# Fitting a minibinder to a Micrococcaceae monooxygenase

A surface that mixes oily and charged groups poses a chemical problem. Nonpolar side chains gain from being covered, while charges and backbone groups give up their water willingly only if they receive a suitable partner. The antibiotic biosynthesis monooxygenase from Micrococcaceae presents such a surface, and here a 73-residue minibinder is fitted to it. Every structure and binding outcome below is computed from modelled interfaces, and none is measured.

Target sequence: MILEHARFTIHPGQEQAFEDAYQRLRGTLLQAPGCRSAQLHRSAEHEGVYLLWVGWDTVAHHTDHFPETDQGKEVIATFAPFLAGADVNHFDAEPL

Starting binder: NENELVTIEDARESLALYLFFYFGFELSPELREQVRKIVERYSPNPDSITRKQYVAVRKEVRKSMLARRAANQ

The two are predicted to dock like this:
Amino acid sequence: MILEHARFTIHPGQEQAFEDAYQRLRGTLLQAPGCRSAQLHRSAEHEGVYLLWVGWDTVAHHTDHFPETDQGKEVIATFAPFLAGADVNHFDAEPL
Amino acid sequence: NENELVTIEDARESLALYLFFYFGFELSPELREQVRKIVERYSPNPDSITRKQYVAVRKEVRKSMLARRAANQ
């Protein structure tokens, strides 16, 4: 079990449209093979900064399979125009 | 669907978005030129690439990017 930690910076003025797009696509993301959970959070300090947490069975489900699935193609293509930046990392879901 | 043909333009766009989304590259002319060279190396056909070939390209690119991170960025 892996947690994807995705920090997104959204183009100024596109924040609501991004949030609406996420709400439309959350179900699609959750249907992706190996995806187990998805949560999007606004930054408390920085307008236009978001944290997306996604649970995956393995890193490869996110990094290798997802881009080739219909779900992944739709999510990536929809989100990319909103993003001024992305910082994506993976962590073991099991706590120490 | 591994024998499905993907246009070279679509393969380049997909790889550029992958590098942007997963590795934080800027979608710049410099990135797009690097992506063009990478895809060209793996595609004997100037107009298309198979899905299998494209997936192989993306996997090699990811492997190369992770190795660069390990060597300390």

The binder's first helix lays nonpolar and aromatic side chains across a patch that includes the target's Phe8, Ile76, Phe79 and Leu83. Its third helix faces the target's Thr63, Asp64 and Glu68. Each design is compared with the baseline, meaning the best design so far, which is initially the starting binder.

## R58G

The binder's Arg58, in the third helix, forms a salt bridge with the target's Glu68, hydrogen-bonds to the backbone of Asp64 and lies against both residues. With R58G in place, the binder is predicted to bind far worse.

The variant has no reliable pose from which to read contacts. Glycine removes the charge, the hydrogen-bond donors and the packing surface, and it also tends to destabilize helices, so any of these could contribute. Arg58 stays.

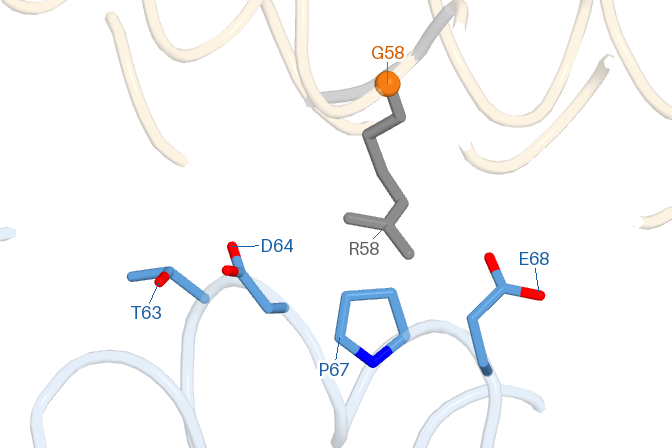
R58G laid onto the earlier pose near the target's Thr63, Asp64, Pro67 and Glu68, with the old side chain gray, the new one orange and target residues blue. Throughout, dashed lines are the polar contacts of just the one model drawn; the text goes by what most predictions agree on, which may be fewer bonds.

## Y18Q

In the binder's first helix, Tyr18 rests against the target's Pro67 and hydrogen-bonds to the backbone of Thr63. Next to the baseline, the Y18Q variant is expected to bind about equally well.

Gln18 still meets Pro67 and now hydrogen-bonds to the target's Glu68, as does the binder's Tyr54. One polar contact may simply compensate for another, which suggests that the ring is dispensable here. The baseline keeps Tyr18.

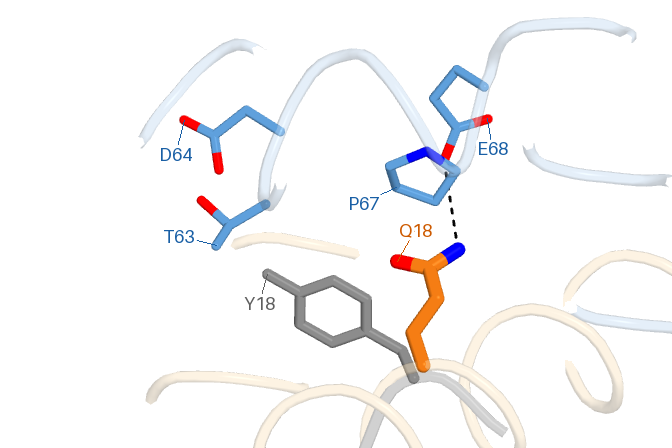
Y18Q beside the target's Thr63, Asp64, Pro67 and Glu68.

## S14R

Ser14, also in the binder's first helix, makes no lasting contact with the target. The swap to arginine has the predicted effect of tightening the binder's hold.

Arg14 reaches the target's Glu68 and forms a salt bridge. It also comes near the target's Lys73, a like charge, but the attraction apparently outweighs that cost. Length probably matters along with charge, since arginine spans a gap that serine cannot. S14R enters the baseline.

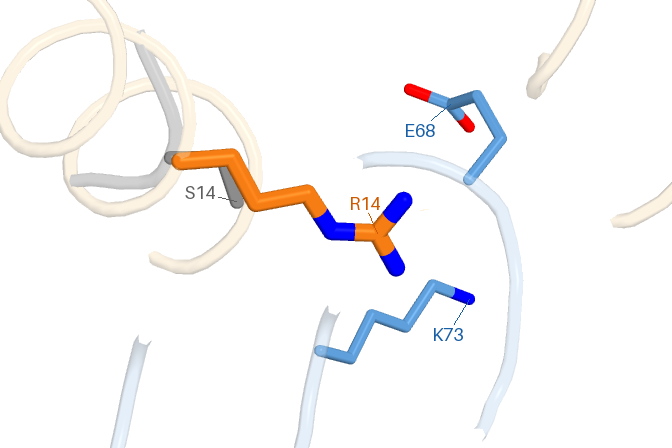
S14R with the target's Glu68 and Lys73.

## L17P

The binder's Leu17 sits in the first helix, against the target's Ile76. The modelled effect of L17P on binding is strongly unfavorable.

Pro17 only grazes the target's Ile76 and Ala80. Contacts shift elsewhere too, and the losses include the binder's Arg14 salt bridge and Tyr18 hydrogen bond. Proline lacks the backbone NH that a helix needs, so distortion of the helix is a likely cause, alongside the loss of leucine's nonpolar surface. Leu17 stays.

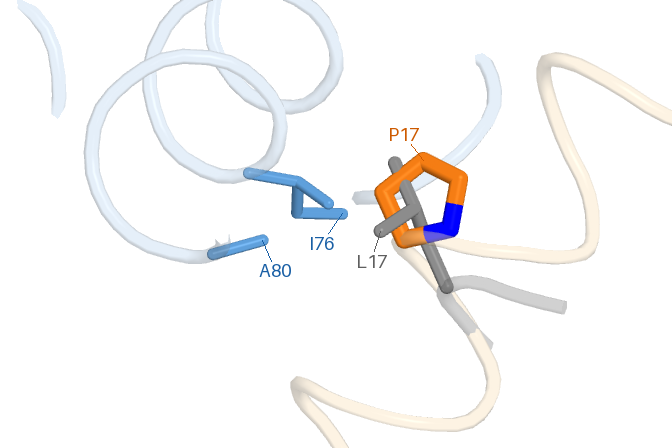
L17P near the target's Ile76 and Ala80.

## R62A

Arg62, in the binder's third helix, leans against the target's Thr63. In the R62A variant, the predicted hold on the target is weaker.

Ala62 makes no persistent contact, and the binder's Arg58 stops packing against the target's Asp64. Alanine suits a helix well, so lost reach is a likelier explanation than damage to the fold. An arginine can contribute through packing even without a salt bridge. The swap is dropped.

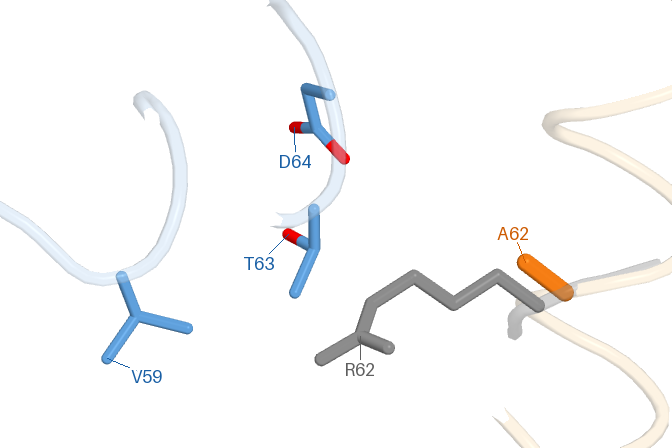
R62A near the target's Val59, Thr63 and Asp64.

## R62T

This design replaces the same binder arginine, the one touching the target's Thr63, with threonine. The calculation gives weaker binding for R62T.

Thr62 also fails to keep contact, and the binder's Arg58 loses its packing against the target's Glu68. Both replacements are short and neutral, so the pair suggests a need for length, positive charge or both, without separating them. Arg62 remains.

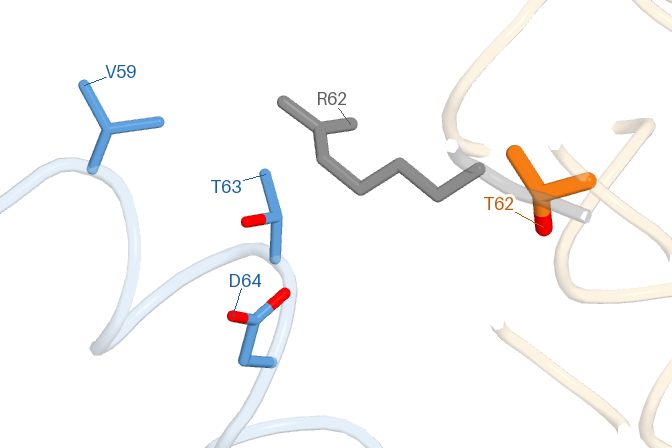
R62T near the target's Val59, Thr63 and Asp64.

## V55K

The binder's Val55, in the third helix, lies against the target's Glu68. With lysine in its place, the binder is predicted to bind far worse.

Lys55 still touches Glu68 but forms no salt bridge, and the small contact changes do not explain so large a loss. Possibly another positive charge is costly among the binder's Arg51, Arg58 and Lys59. Being near an acid does not guarantee a useful ion pair. Val55 stays.

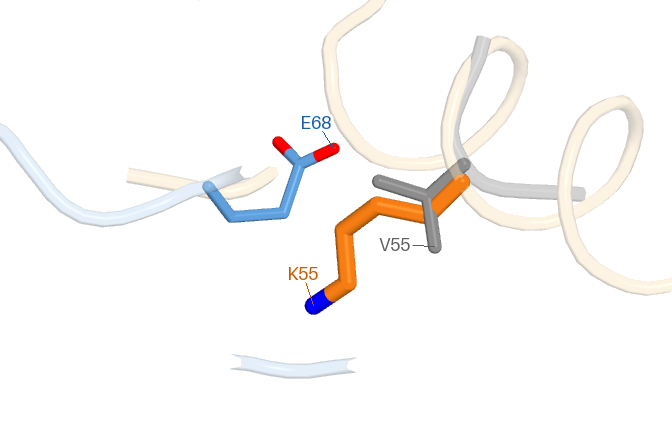
V55K beside the target's Glu68.

## F21Q

Phe21, in the binder's first helix, nestles among the target's Phe8, Ile76, Phe79, Ala80 and Leu83. Compared with the baseline, the F21Q variant is expected to bind much less well.

No dependable pose emerges. Glutamine probably cannot fill the space left by the ring, and its amide would shed water among side chains that offer no hydrogen bonds. Phe21 is retained.

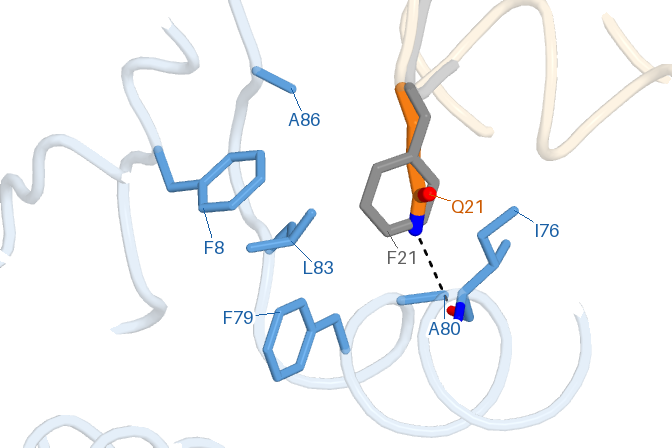
F21Q among the target's Phe8, Ile76, Phe79, Ala80, Leu83 and Ala86.

## S28T

Ser28 lies in the loop after the binder's first helix and has no steady partner on the target. Changing it to threonine tightens the modelled hold.

Thr28 has no target partner either, but the interface shifts. The binder's Phe21, Tyr22 and Phe23 gain contact with the target's Val75, Phe66 and Thr63, respectively. Meanwhile Phe21 leaves the target's Phe8, and the binder's Arg14 moves away from both Glu68 and Lys73. A branched side chain might restrain the loop and reposition the helix, though the contacts do not establish a cause. The baseline becomes S14R/S28T.

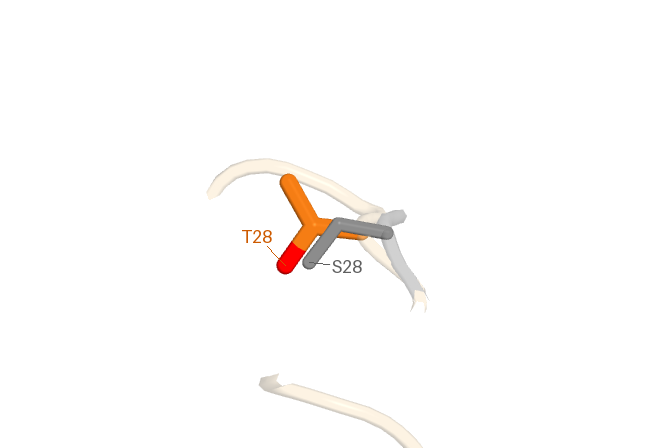
S28T with the old binder laid onto the new pose and no target residue close enough to draw.

## F21Q with S14R/S28T

In this baseline, the binder's Phe21 touches the target's Val75, Ile76, Phe79 and Leu83. The predicted effect of F21Q here is strongly unfavorable.

Again the variant finds no convincing pose. The ring's neighbors have changed somewhat but remain nonpolar, which strengthens the inference that this patch is poorly suited to a polar amide. Phe21 stays.

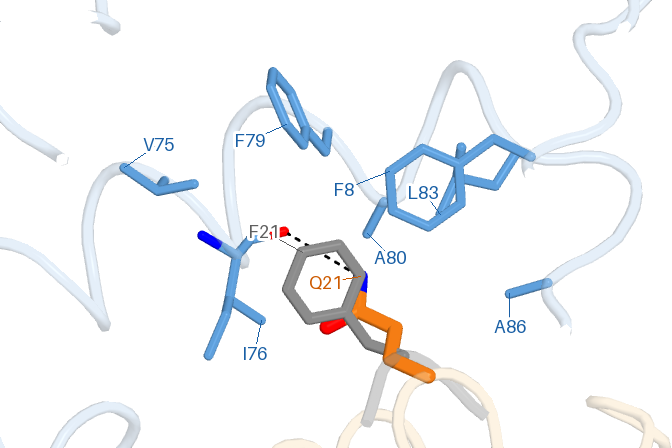
F21Q among the target's Phe8, Val75, Ile76, Phe79, Ala80, Leu83 and Ala86.

## F23L

Phe23, at the end of the binder's first helix, rests against the target's Thr63. In the F23L variant, the computed hold is far weaker.

The placement of this variant is uncertain. Leucine is nonpolar too, so the ring's size or flat shape may be what counts, perhaps in supporting the binder's own fold. The modest target contact hardly explains the result by itself. The baseline keeps Phe23.

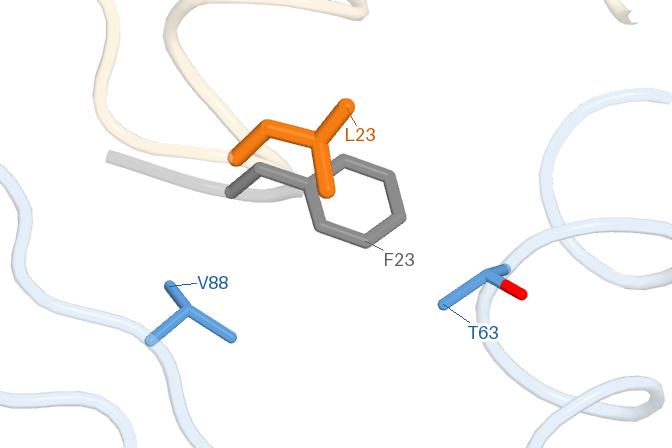
F23L near the target's Thr63 and Val88.

## Y54K

The binder's Tyr54, in the third helix, only brushes the target's Glu68. Much weaker binding is computed for Y54K.

There is no trustworthy pose, and losing so light a contact is an unlikely explanation. The ring may brace the binder internally, or lysine may crowd an already positive face, as suspected at position 55. Tyr54 stays.

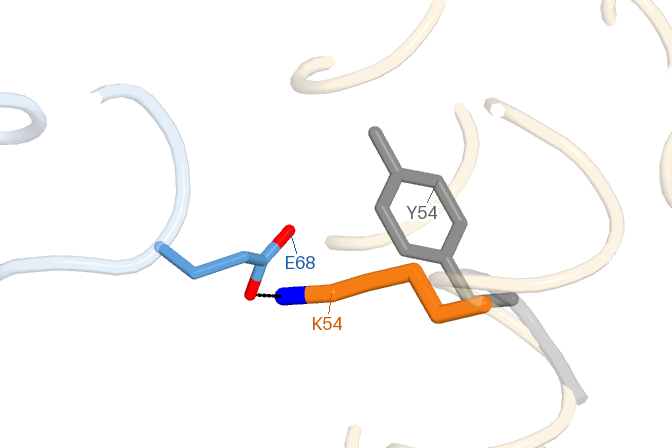
Y54K near the target's Glu68.

## K59Q

Lys59, in the binder's third helix, makes glancing contact with the target's Asp64. With K59Q in place, the binder is predicted to bind worse.

Gln59 touches Asp64 just as lightly, but a neutral amide gives up any longer-range attraction to that acid. The aromatic contacts gained with S28T also disappear, while the binder's Arg14 regains its salt bridge to the target's Glu68. Recovering an attractive contact evidently need not improve the whole interface. Lys59 is kept.

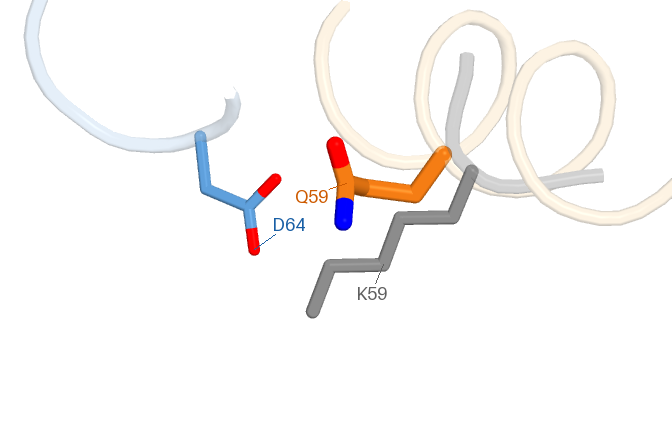
K59Q beside the target's Asp64.

## F20V

The binder's Phe20, in the first helix, lies over the target's Leu83 and Gly85. Next to the baseline, the F20V variant is expected to bind better.

Val20 keeps Leu83 and meets the target's Ala80 in place of Gly85. The binder's Leu17 gains the target's Ala77, and Arg14 again pairs with Glu68, close to Lys73. In exchange, the binder's Tyr18 loses its hydrogen bond and Phe21 loses the target's Val75 and Leu83. A compact side chain may let the helix settle more comfortably against these small alanines. The baseline becomes S14R/F20V/S28T.

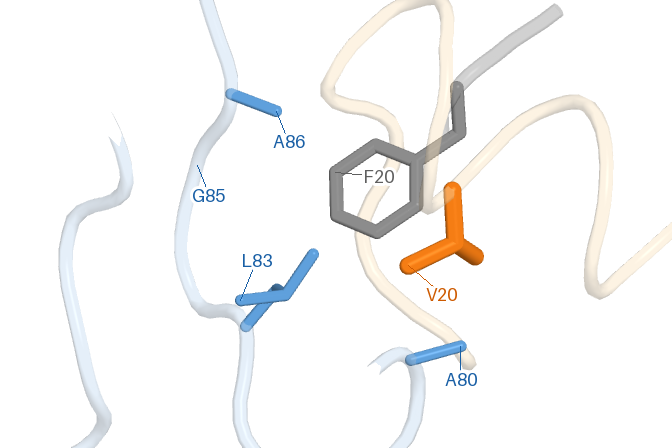
F20V against the target's Ala80, Leu83, Gly85 and Ala86.

## E26I

Glu26, in the loop after the binder's first helix, touches the target's Ala84. The swap to isoleucine leaves the predicted hold far looser.

No reliable pose is found. A nonpolar residue might seem a natural partner for alanine, and the contacts do not explain the loss. Isoleucine may restrict the loop's shape or sit poorly in an exposed position. Glu26 stays.

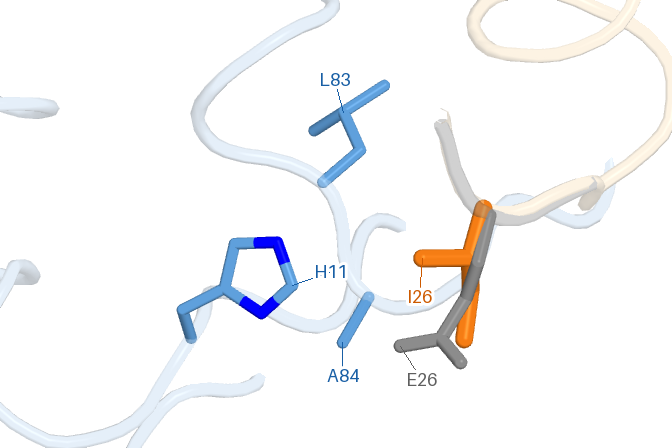
E26I laid onto the earlier pose near the target's His11, Leu83 and Ala84.

## V6I

Val6 lies in a strand near the binder's N-terminus, without sustained target contact. The modelled effect of V6I on binding is essentially nil.

Ile6 also stays clear of the target, and the extra carbon probably changes little in the fold. The swap is not carried forward.

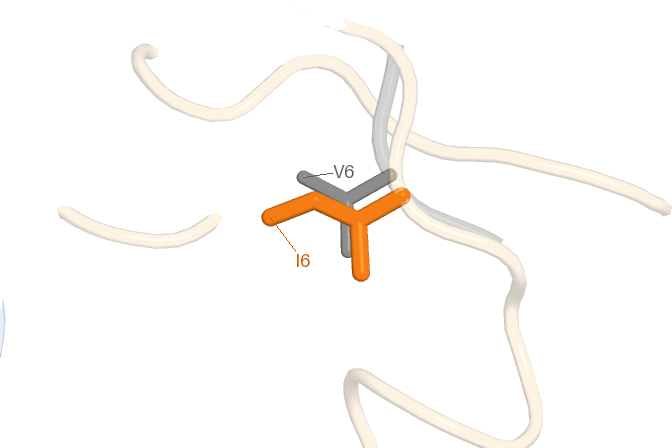
V6I, with no target residue close enough to draw.

## R36E

Arg36, in the binder's second helix, has no regular contact with the target. In the R36E variant, the predicted hold is about unchanged.

Glu36 likewise finds no target partner. Even a charge reversal seems tolerable this far from the interface. The baseline keeps Arg36.

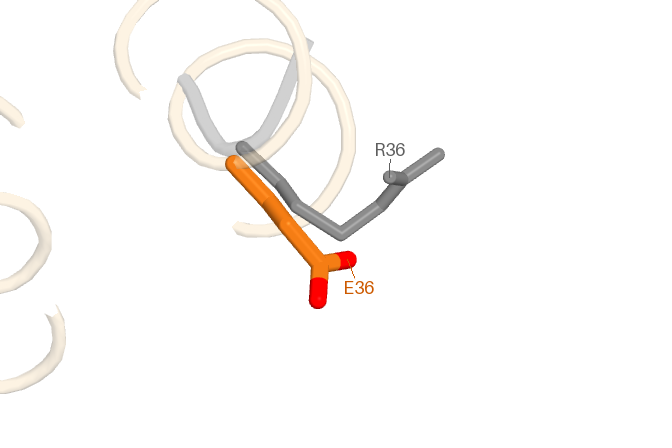
R36E, with no target residue close enough to draw.

## The resulting binder

The best design overall is S14R/F20V/S28T. It has a confidently modelled interface and is predicted to bind far better than the starting binder.

Final binder: NENELVTIEDARERLALYLVFYFGFELTPELREQVRKIVERYSPNPDSITRKQYVAVRKEVRKSMLARRAANQ

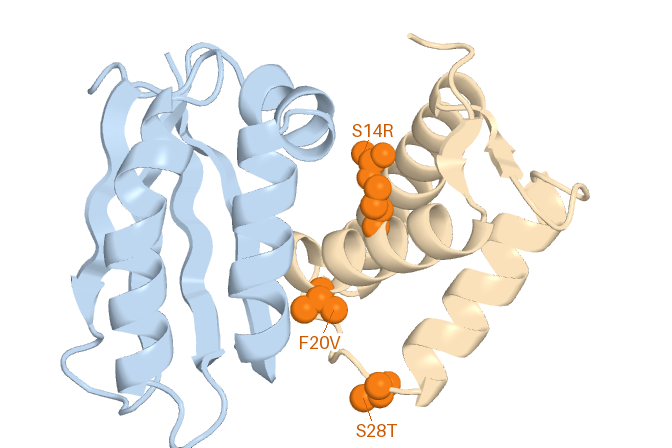
The whole final complex, with the target pale blue, the binder pale orange and the side chains changed by S14R/F20V/S28T as orange spheres.

## What this target wants

On the nonpolar patch, the predictions favor a large hydrophobic side chain at binder position 21, where phenylalanine meets the target's Phe8, Ile76 and Phe79. Beside it they favor compact valine at 20 and leucine at 17, covering the target's Ala77, Ala80 and Leu83. The binder's Tyr22 adds packing and a hydrogen bond to the backbone of the target's His62, though no swap tests it. Position 18 accepts tyrosine or glutamine.

In the polar region, they favor binder arginines at 14 and 58 to reach the target's Glu68, arginine at 62 against Thr63, and lysine at 59 near Asp64. They also favor the binder's Phe23, Glu26, Thr28, Tyr54 and Val55, for reasons that direct contacts leave largely unexplained.

The predictions argue against proline at binder position 17, glycine at 58, a polar amide at 21 and short neutral residues at 62. They also disfavor lysine at 54 or 55: positive charge seems to help where it can reach the target's acids without crowding the binder's own charges.